The surface this binder covered was a run of beta strands and connecting loops, part greasy and part polar, on LptC, the periplasmic protein of the lipopolysaccharide export ABC transporter from Legionellales.

Here is the target: MNTFKQSLWLCLIIIGLAYGGWYFIRPAYQFKLDETSLLTLPDGYAKNLSIQQFDEKGHLNHHLQALSMQSIPQDNAHDFKMPVLTLYEDNQAPWVISAKTARAIYGGQQITLCHDVIIKQAHHATHPASLFKTTELTYFPKQKFATTDKAIMFKQPDKIVHAVGMNAQLDKKHVQLLHHTRVIFTPKP

And here is the starting 94-residue minibinder: MSNLTIEFEFDVGEPFILKLPDDDTFRFPVYKDSPSAVSLDALFDFVDKLRERLSKDRDYVSVEIINENGNSKIIKVYKSEDGKIVKFSVPKLD

Predicted starting complex, target first:
């Protein structure tokens, strides 16, 4: 199971979208006014974005959806509205990652999800349902590192975890809870 | 096994060790950039062991909390009045 490779490939897809939109734009340096002002304005827009990636066997591997995407030249940025990413895995329910907004900057080297960030996986076979919520989450694809300084909630059928702040090193499956950790463990039904 | 609900809470700015009876120990490191950070694996393991001991018809379990300077404190962890909930907080060692 290559969840980290799939997550990395997801970030590369987002990077590819951000990068592709920017390169689609125009000949360099056609500015009428203040270069800084022109660099901060959107120069590209996509509506009802839907991108599918298939694995070597031809099965759907990743699916990125968004209501809209805007390209911003400064910092090679791309803003997504209502992004939903689905990661399909063999013998498991898919992981679904959503937020109200996402911003990829520096060519997708840094991806920030904001407002109602939800990561979930439904129950399947011996894998319990998982739900993770926060208000902001930043992911660095090259480092395979996710971080937030906001309140988080993680939930499975027999446990609920609250904390303020989290660091996750995804390739090592290590999660650190930074402050005010509270855990509730209930008996399994 | 256990029908106990465990509510566990901490916010300790230094490394500490939790000891259960029979020398089960759980180390909770503090990282320089995250003074209250803990590993989830160590946390889940401690809670499972605590629940196991309280499920054997004990009124309480003694937990020893040790900081890296060797200062320690023993806390008796009790079940709630209805016998279904256990609340535990790690205090600061001064």
């Amino acid at each position: 199971m290559n969840t980290f490779k799939q997550s990395l490939w997801l970030c590369l897809i987002i990077i590819g979208l951000a990068y592709g939109g920017w390169y689609f734009i125009r000949p360099a340096y056609q500015f009428k006014l203040d270069e800084t002002s022109l660099l901060t304005l959107p120069d590209g827009y996509a509506k009802n974005l839907s991108i599918q990636q298939f694995d070597e066997k031809g099965h759907l591997n990743h699916h990125l959806q968004a209501l809209s995407m805007q390209s911003i030249p400064q910092d090679n940025a791309h803003d997504f509205k209502m992004p939903v990413l689905t990661l399909y895995e063999d013998n498991q329910a898919p992981w679904v990652i959503s937020a109200k907004t996402a911003r990829a900057i520096y060519g997708g080297q840094q991806i920030t999800l904001c407002h109602d960030v939800i990561i979930k996986q439904a129950h399947h076979a011996t894998h319990p349902a998982s739900l993770f919520k926060t208000t902001e989450l930043t992911y660095f694809p090259k480092q395979k590192f996710a971080t937030t300084d906001k309140a988080i909630m993680f939930k499975q059928p027999d446990k609920i975890v609250h904390a303020v702040g989290m660091n996750a090193q995804l390739d090592k499956k290590h999660v650190q809870l930074l402050h005010h950790t509270r855990v509730i463990f209930t008996p399994k039904p | 096994m256990s029908n106990l609900t465990i509510e566990f809470e901490f916010d300790v700015g230094e490394p500490f060790i939790l000891k259960l009876p029979d020398d089960d120990t759980f180390r909770f490191p503090v990282y320089k950039d995250s003074p209250s950070a803990v590993s989830l694996d160590a946390l889940f393991d401690f809670v499972d062991k605590l629940r196991e001991r309280l499920s054997k018809d004990r009124d309480y379990v003694s937990v020893e909390i040790i900081n890296e300077n060797g200062n320690s404190k023993i806390i008796k962890v009790y079940k709630s009045e209805d016998g279904k909930i256990v609340k535990f907080s790690v205090p600061k060692l001064d």

The binder's first strand paired with the target's backbone at T181, V183 and F185, a loop crossed target residues Q176 to L178, and a helix lay against the target's V161, V175, V183 and F185. Every structure and binding verdict here was computed from a modelled interface, not measured. Each variant was built on the best design so far, the working design.

## Positions 38 and 43

We began with V38T/L43F. The binder's V38 made a backbone hydrogen bond with target L177, and its L43 rested on target V183. Relative to the working design, the pair made a poorer predicted binder. No reliable pose emerged, and either the added polarity or the added bulk could have been responsible.

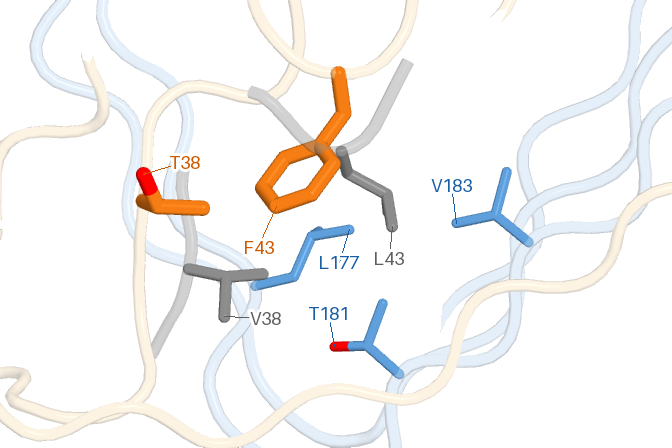
V38T/L43F near target L177, T181 and V183, with old side chains gray, new ones orange and target residues blue. Only one of the repeated predictions is pictured each time, with dashes for its possible hydrogen bonds; some don't hold up in repeat predictions, and the text doesn't count them.

## Position 31

Y31M replaced a loop tyrosine that leaned on target Q176. The modelled binder held the target about as firmly. Methionine kept that contact, suggesting the ring was dispensable at this stage, though binder F44 slipped off target V161. Tyrosine stayed.

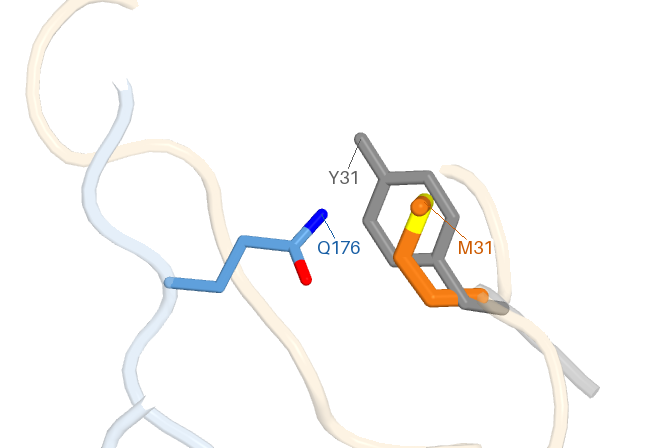
Y31M beside target Q176.

## Positions 5 and 43

T5N/L43N put asparagines where the binder had touched target T186 and V183. The computed verdict was reduced binding. There was no trustworthy pose to inspect. An amide plausibly suited the greasy V183 poorly, but the two mutations could not be separated.

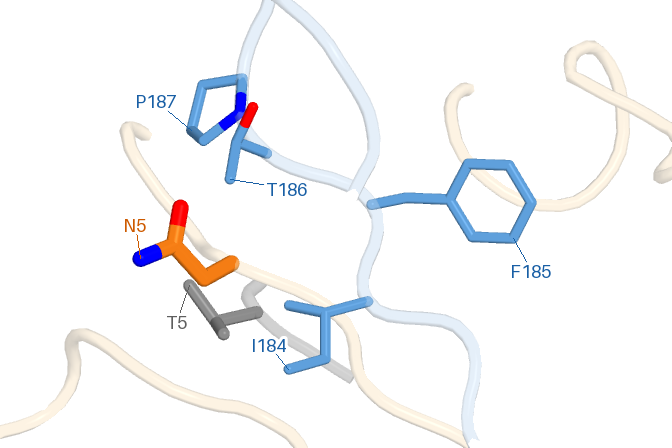
T5N near target I184, F185, T186 and P187.

## Position 7

E7V changed a strand glutamate lying against target I184. The prediction showed roughly the same affinity as the working design. Valine touched both I184 and R182 on the target, so the negative charge seemed unnecessary. The mutation was not kept.

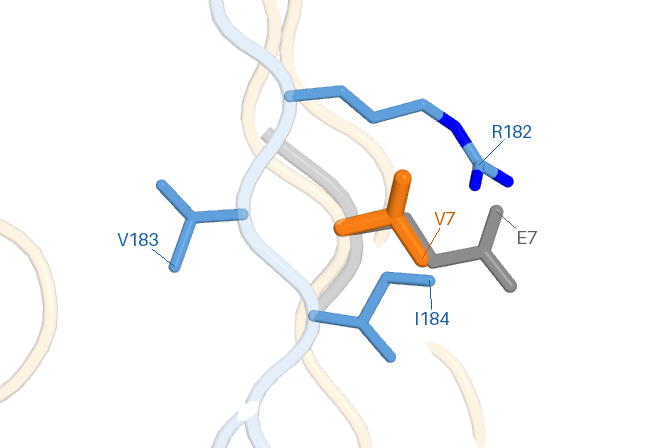
E7V with target R182, V183 and I184.

## Position 34

S34R lengthened a loop serine that only grazed target N167 and L178. The model expected essentially unaltered binding. Arginine found no lasting partner, which probably explained the indifference, and serine remained.

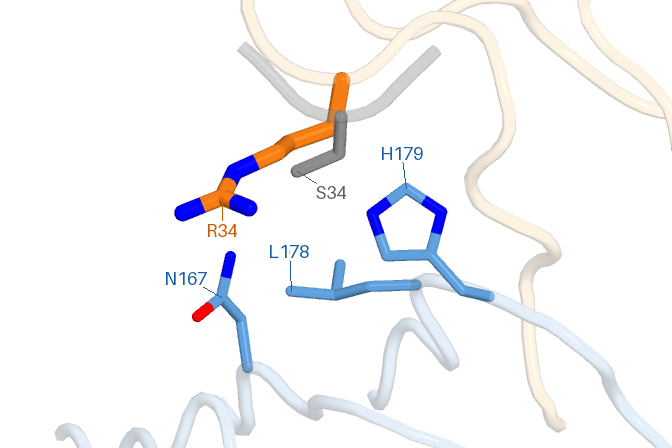
S34R near target N167, L178 and H179.

## Positions 8 and 12

Next came F8I/V12E. The binder's F8 paired through its backbone with target V183, while V12 had no stable contact. Together the mutations made a better predicted binder, which became the working design.

Isoleucine, a good strand former, kept the pairing and nestled against V183, and glutamate hydrogen-bonded to target H179. Either could have helped. Elsewhere, binder R51 reached the backbone of target F185, while binder D11 lost its hydrogen bond to target H180.

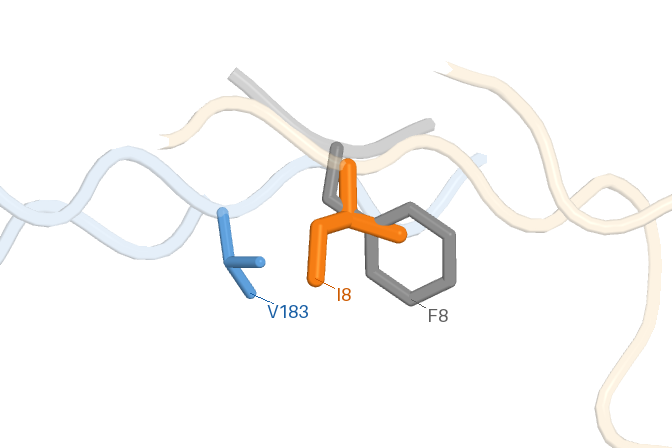
F8I against target V183.

## Positions 12 and 43

E12A/L43F removed the glutamate bonded to target H179 and enlarged the leucine touching target V183 and F185. The binder was predicted to hold the target less firmly, and it had no dependable pose. L43F had now appeared in two losing pairs, hinting at crowding, although losing the hydrogen bond might also have mattered.

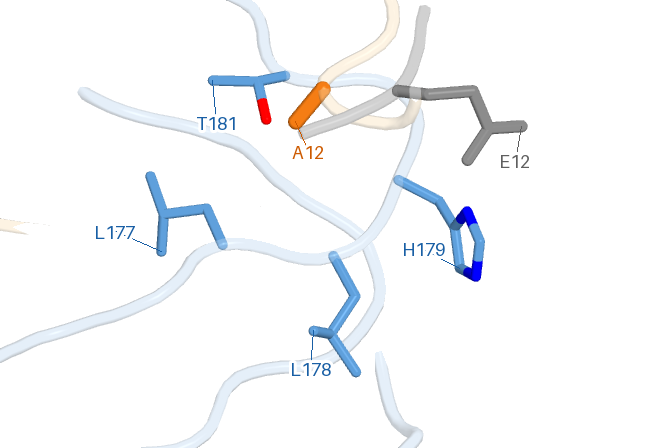
E12A near target L177, L178, H179 and T181.

## Position 47

V47W put the largest side chain in place of a helix valine that sat on target F185. The modelled verdict was reduced binding. With no credible pose, I could only infer that tryptophan was too big for the space between helix and sheet.

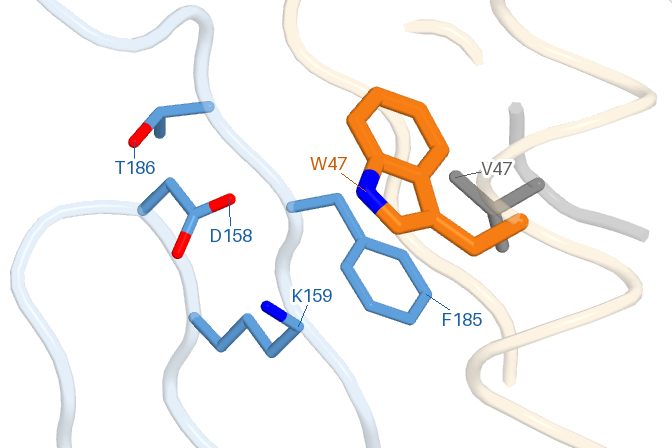
V47W among target D158, K159, F185 and T186.

## Position 51

One turn along the helix, R51Y replaced the arginine bonded to the backbone of target F185. The prediction showed a gain in affinity, and the mutation was carried forward.

Tyrosine lay against target F185 and P187, and aromatic rings generally pack well on both phenylalanine and proline, a likely reason for the gain. Binder I6 also settled onto F185 as F44 left it, and new hydrogen bonds joined binder T5 to target T186 and the backbones of binder L40 and target V175.

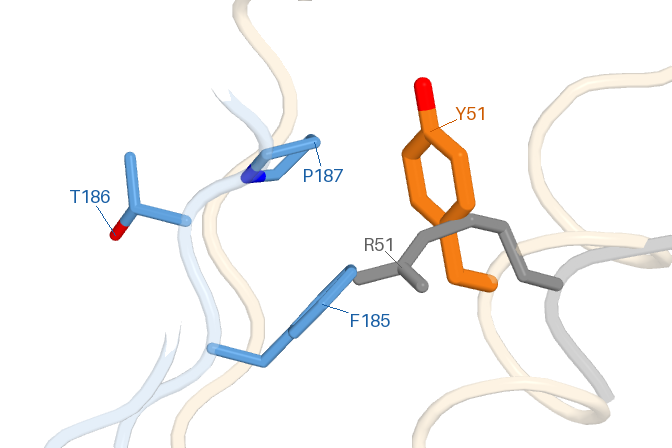
R51Y with target F185, T186 and P187.

## Positions 6 and 8

I6T/I8Q made two strand residues polar. These isoleucines touched target F185 and V183, respectively, and paired with their backbones. The model expected sharply diminished binding and offered no convincing pose. Backbone bonding remained chemically possible, so the likelier cause was losing hydrophobic side chains that supported the pairing or the binder's own fold.

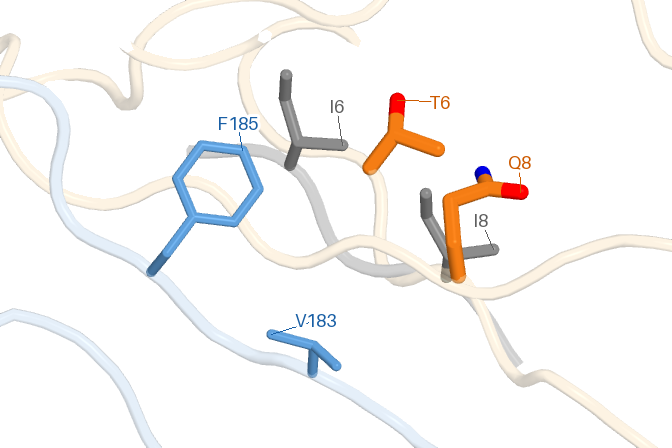
I6T/I8Q beside target V183 and F185.

## Positions 12 and 40

E12D/L40E shortened the glutamate bonded to target H179 and H180, and charged the leucine lying on target V175. Relative to the working design, this made a poorer predicted binder.

Aspartate still bonded to H179. Binder E40 kept V175 and picked up the target's N-terminal N2, F4 and K5, but binder L43 and F44 lost target V161 and F154, respectively. I suspected the charge on a greasy patch, though it was never tested alone.

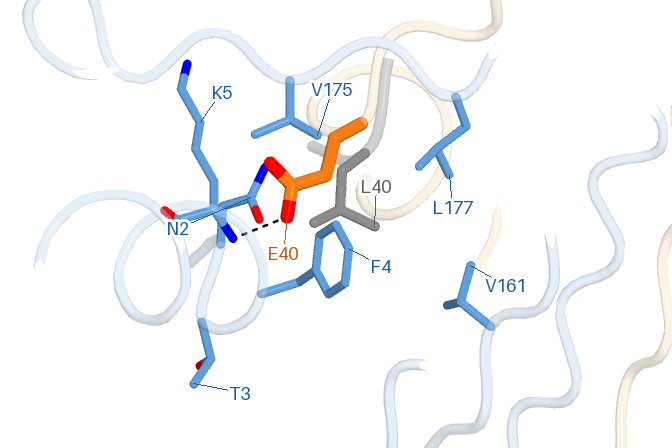
L40E with target N2, F4, K5, V161, V175 and L177.

## Position 39

S39D altered a loop serine that just brushed target V175. The modelled binder held the target more firmly, and this became the working design. Aspartate formed a hydrogen bond with target Q176, whose amide is a natural donor for a carboxylate, and that probably accounted for the improvement.

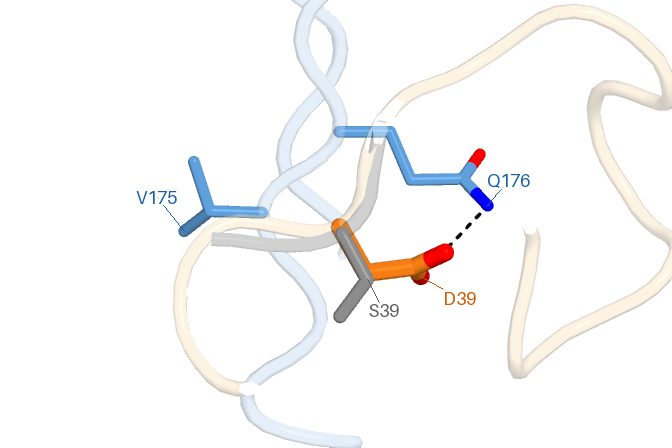
S39D beside target V175 and Q176.

## Positions 10 and 12

F10V/E12D trimmed the phenylalanine that paired with and covered target T181, along with the glutamate bonded to target H179. The computed verdict was about unchanged binding, and neither mutation was kept.

Valine preserved the backbone bond without the packing, and aspartate still reached H179. Either acid apparently served, which made L40E the likelier cause of the earlier loss.

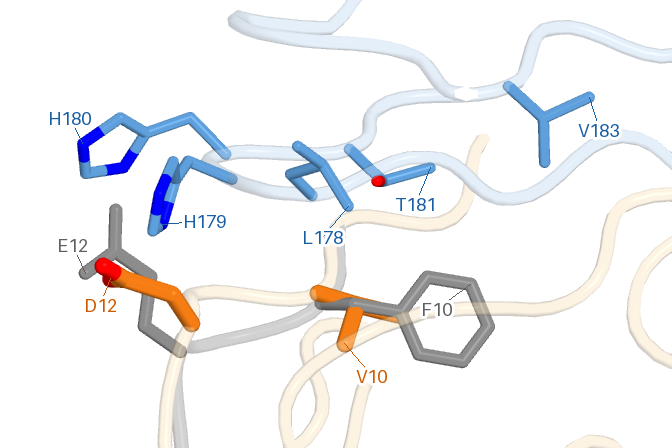
F10V/E12D near target H179, H180, T181 and V183.

## Position 39 again

D39V exchanged the aspartate bonded to target Q176 for a hydrophobic residue. The prediction showed a large loss in affinity.

Valine scarcely reached target V175, and the pose shifted. Binder Y31, S34 and V38 lost their contacts with target H174, Q176 and T181, respectively, although binder E7 gained a salt bridge to target R182. The aspartate seemed to have been steadying the whole loop.

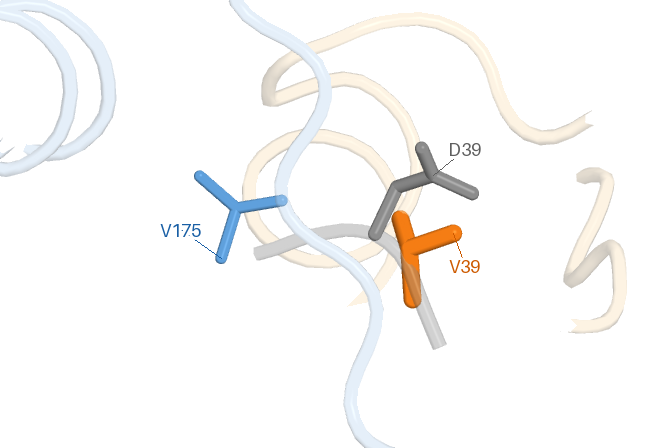
D39V near target V175, with the old binder laid onto the new pose.

## Position 12

E12K reversed the charge of the residue bonded to target H179. The model expected diminished binding. Lysine made no persistent contact, and binder S34 and D39 both lost their hydrogen bonds to target Q176. Histidine can donate a hydrogen bond to an acid, a role lysine presumably could not take over.

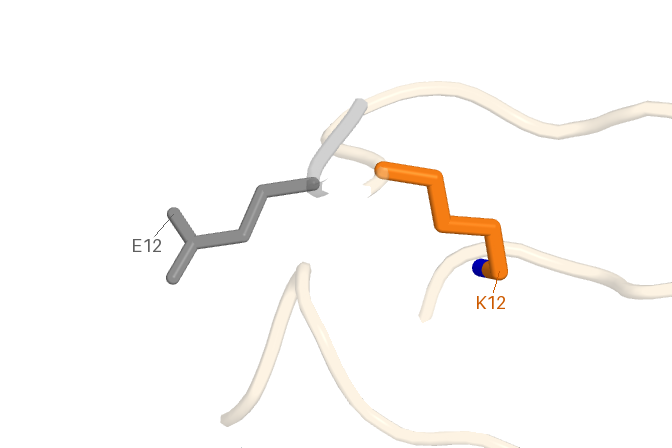
E12K, with the old binder laid onto the new pose and no target residue close enough to draw.

## Back to position 39

D39Y put an aromatic ring in place of the aspartate bonded to target Q176. That made a poorer predicted binder than the working design. Tyrosine leaned on target H174 instead, and this packing apparently did not repay the missing bond.

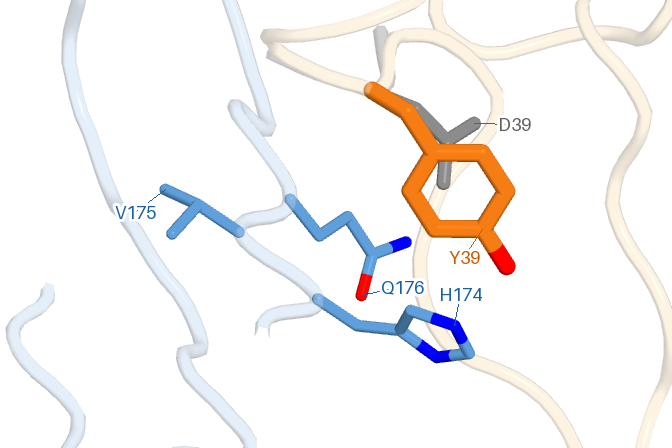
D39Y with target H174, V175 and Q176.

## Positions 5 and 34

T5R/S34L replaced two hydrogen-bonding residues, T5 having engaged target T186 and S34 target Q176. The binder was predicted to hold the target more firmly, so both mutations were adopted.

Leucine settled against target N167 and L178, while arginine only skimmed target I184 through P187. The leucine's packing was the more visible explanation, but neither mutation had been isolated.

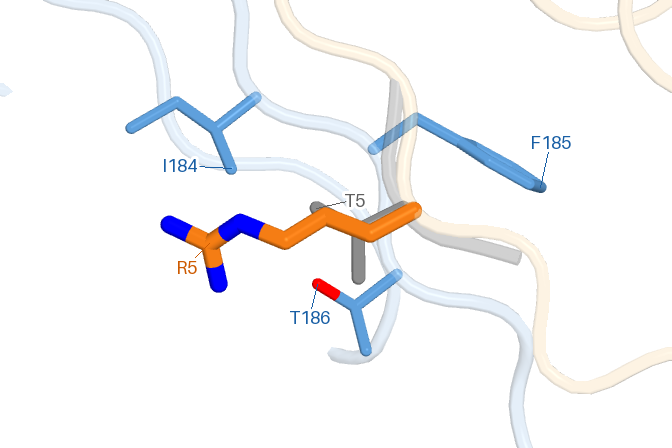
T5R near target I184, F185 and T186.

## Position 5

R5K kept the positive charge where arginine had lightly touched target I184 through P187. The modelled verdict was reduced binding, so arginine stayed. Lysine actually packed against I184, and the contacts did not explain the loss.

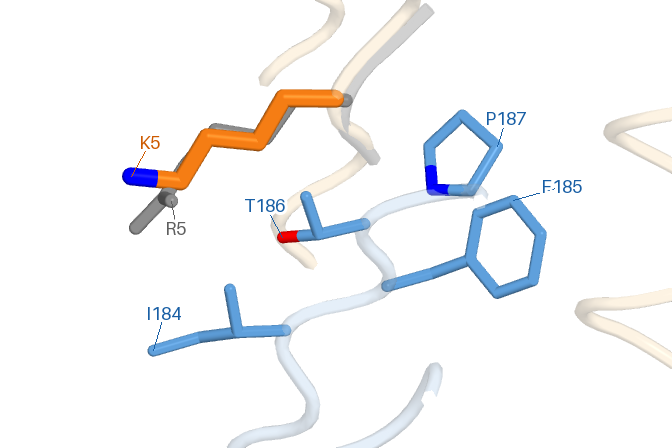
R5K beside target I184, F185, T186 and P187.

## What this surface asked for

The best design carried T5R/F8I/V12E/S34L/S39D/R51Y. It had a confidently modelled interface and was predicted to bind far better than the start.

Its sequence was: MSNLRIEIEFDEGEPFILKLPDDDTFRFPVYKDLPSAVDLDALFDFVDKLYERLSKDRDYVSVEIINENGNSKIIKVYKSEDGKIVKFSVPKLD

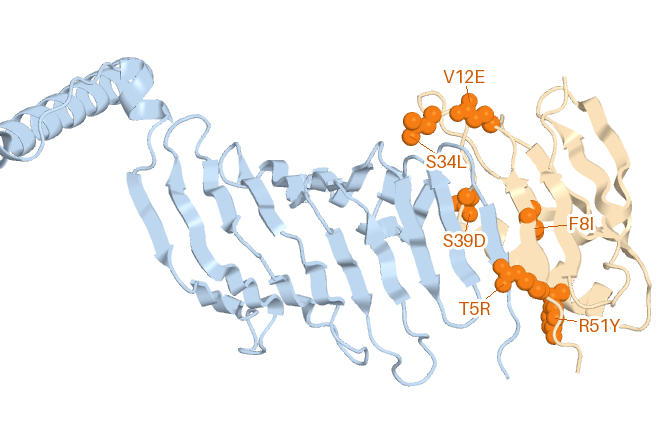
The whole final complex, with the target pale blue, the binder pale orange and side chains that differ from the start as orange spheres.

The predictions favored a binder strand paired with target T181, V183 and F185, with hydrophobic residues at binder positions 6 and 8 and more freedom at 7 and 10. On the helix, they favored keeping L40, L43, F44 and V47 over the target's F154, V161, V175, V183 and F185, with an aromatic residue at 51 against target F185 and P187.

Around the edges, they favored an acid at binder position 12 for target H179 and aspartate at 39 near target Q176, although that hydrogen bond was not evident in the final model. Binder V38 paired with target L177, leucine at 34 met target L178, and arginine did better than lysine at 5.

They argued against tryptophan at 47, lysine at 12, and valine or tyrosine at 39. On the evidence of paired mutations only, they also disfavored polar residues at 6 and 8, a charge at 40, and a bulkier or polar replacement for L43.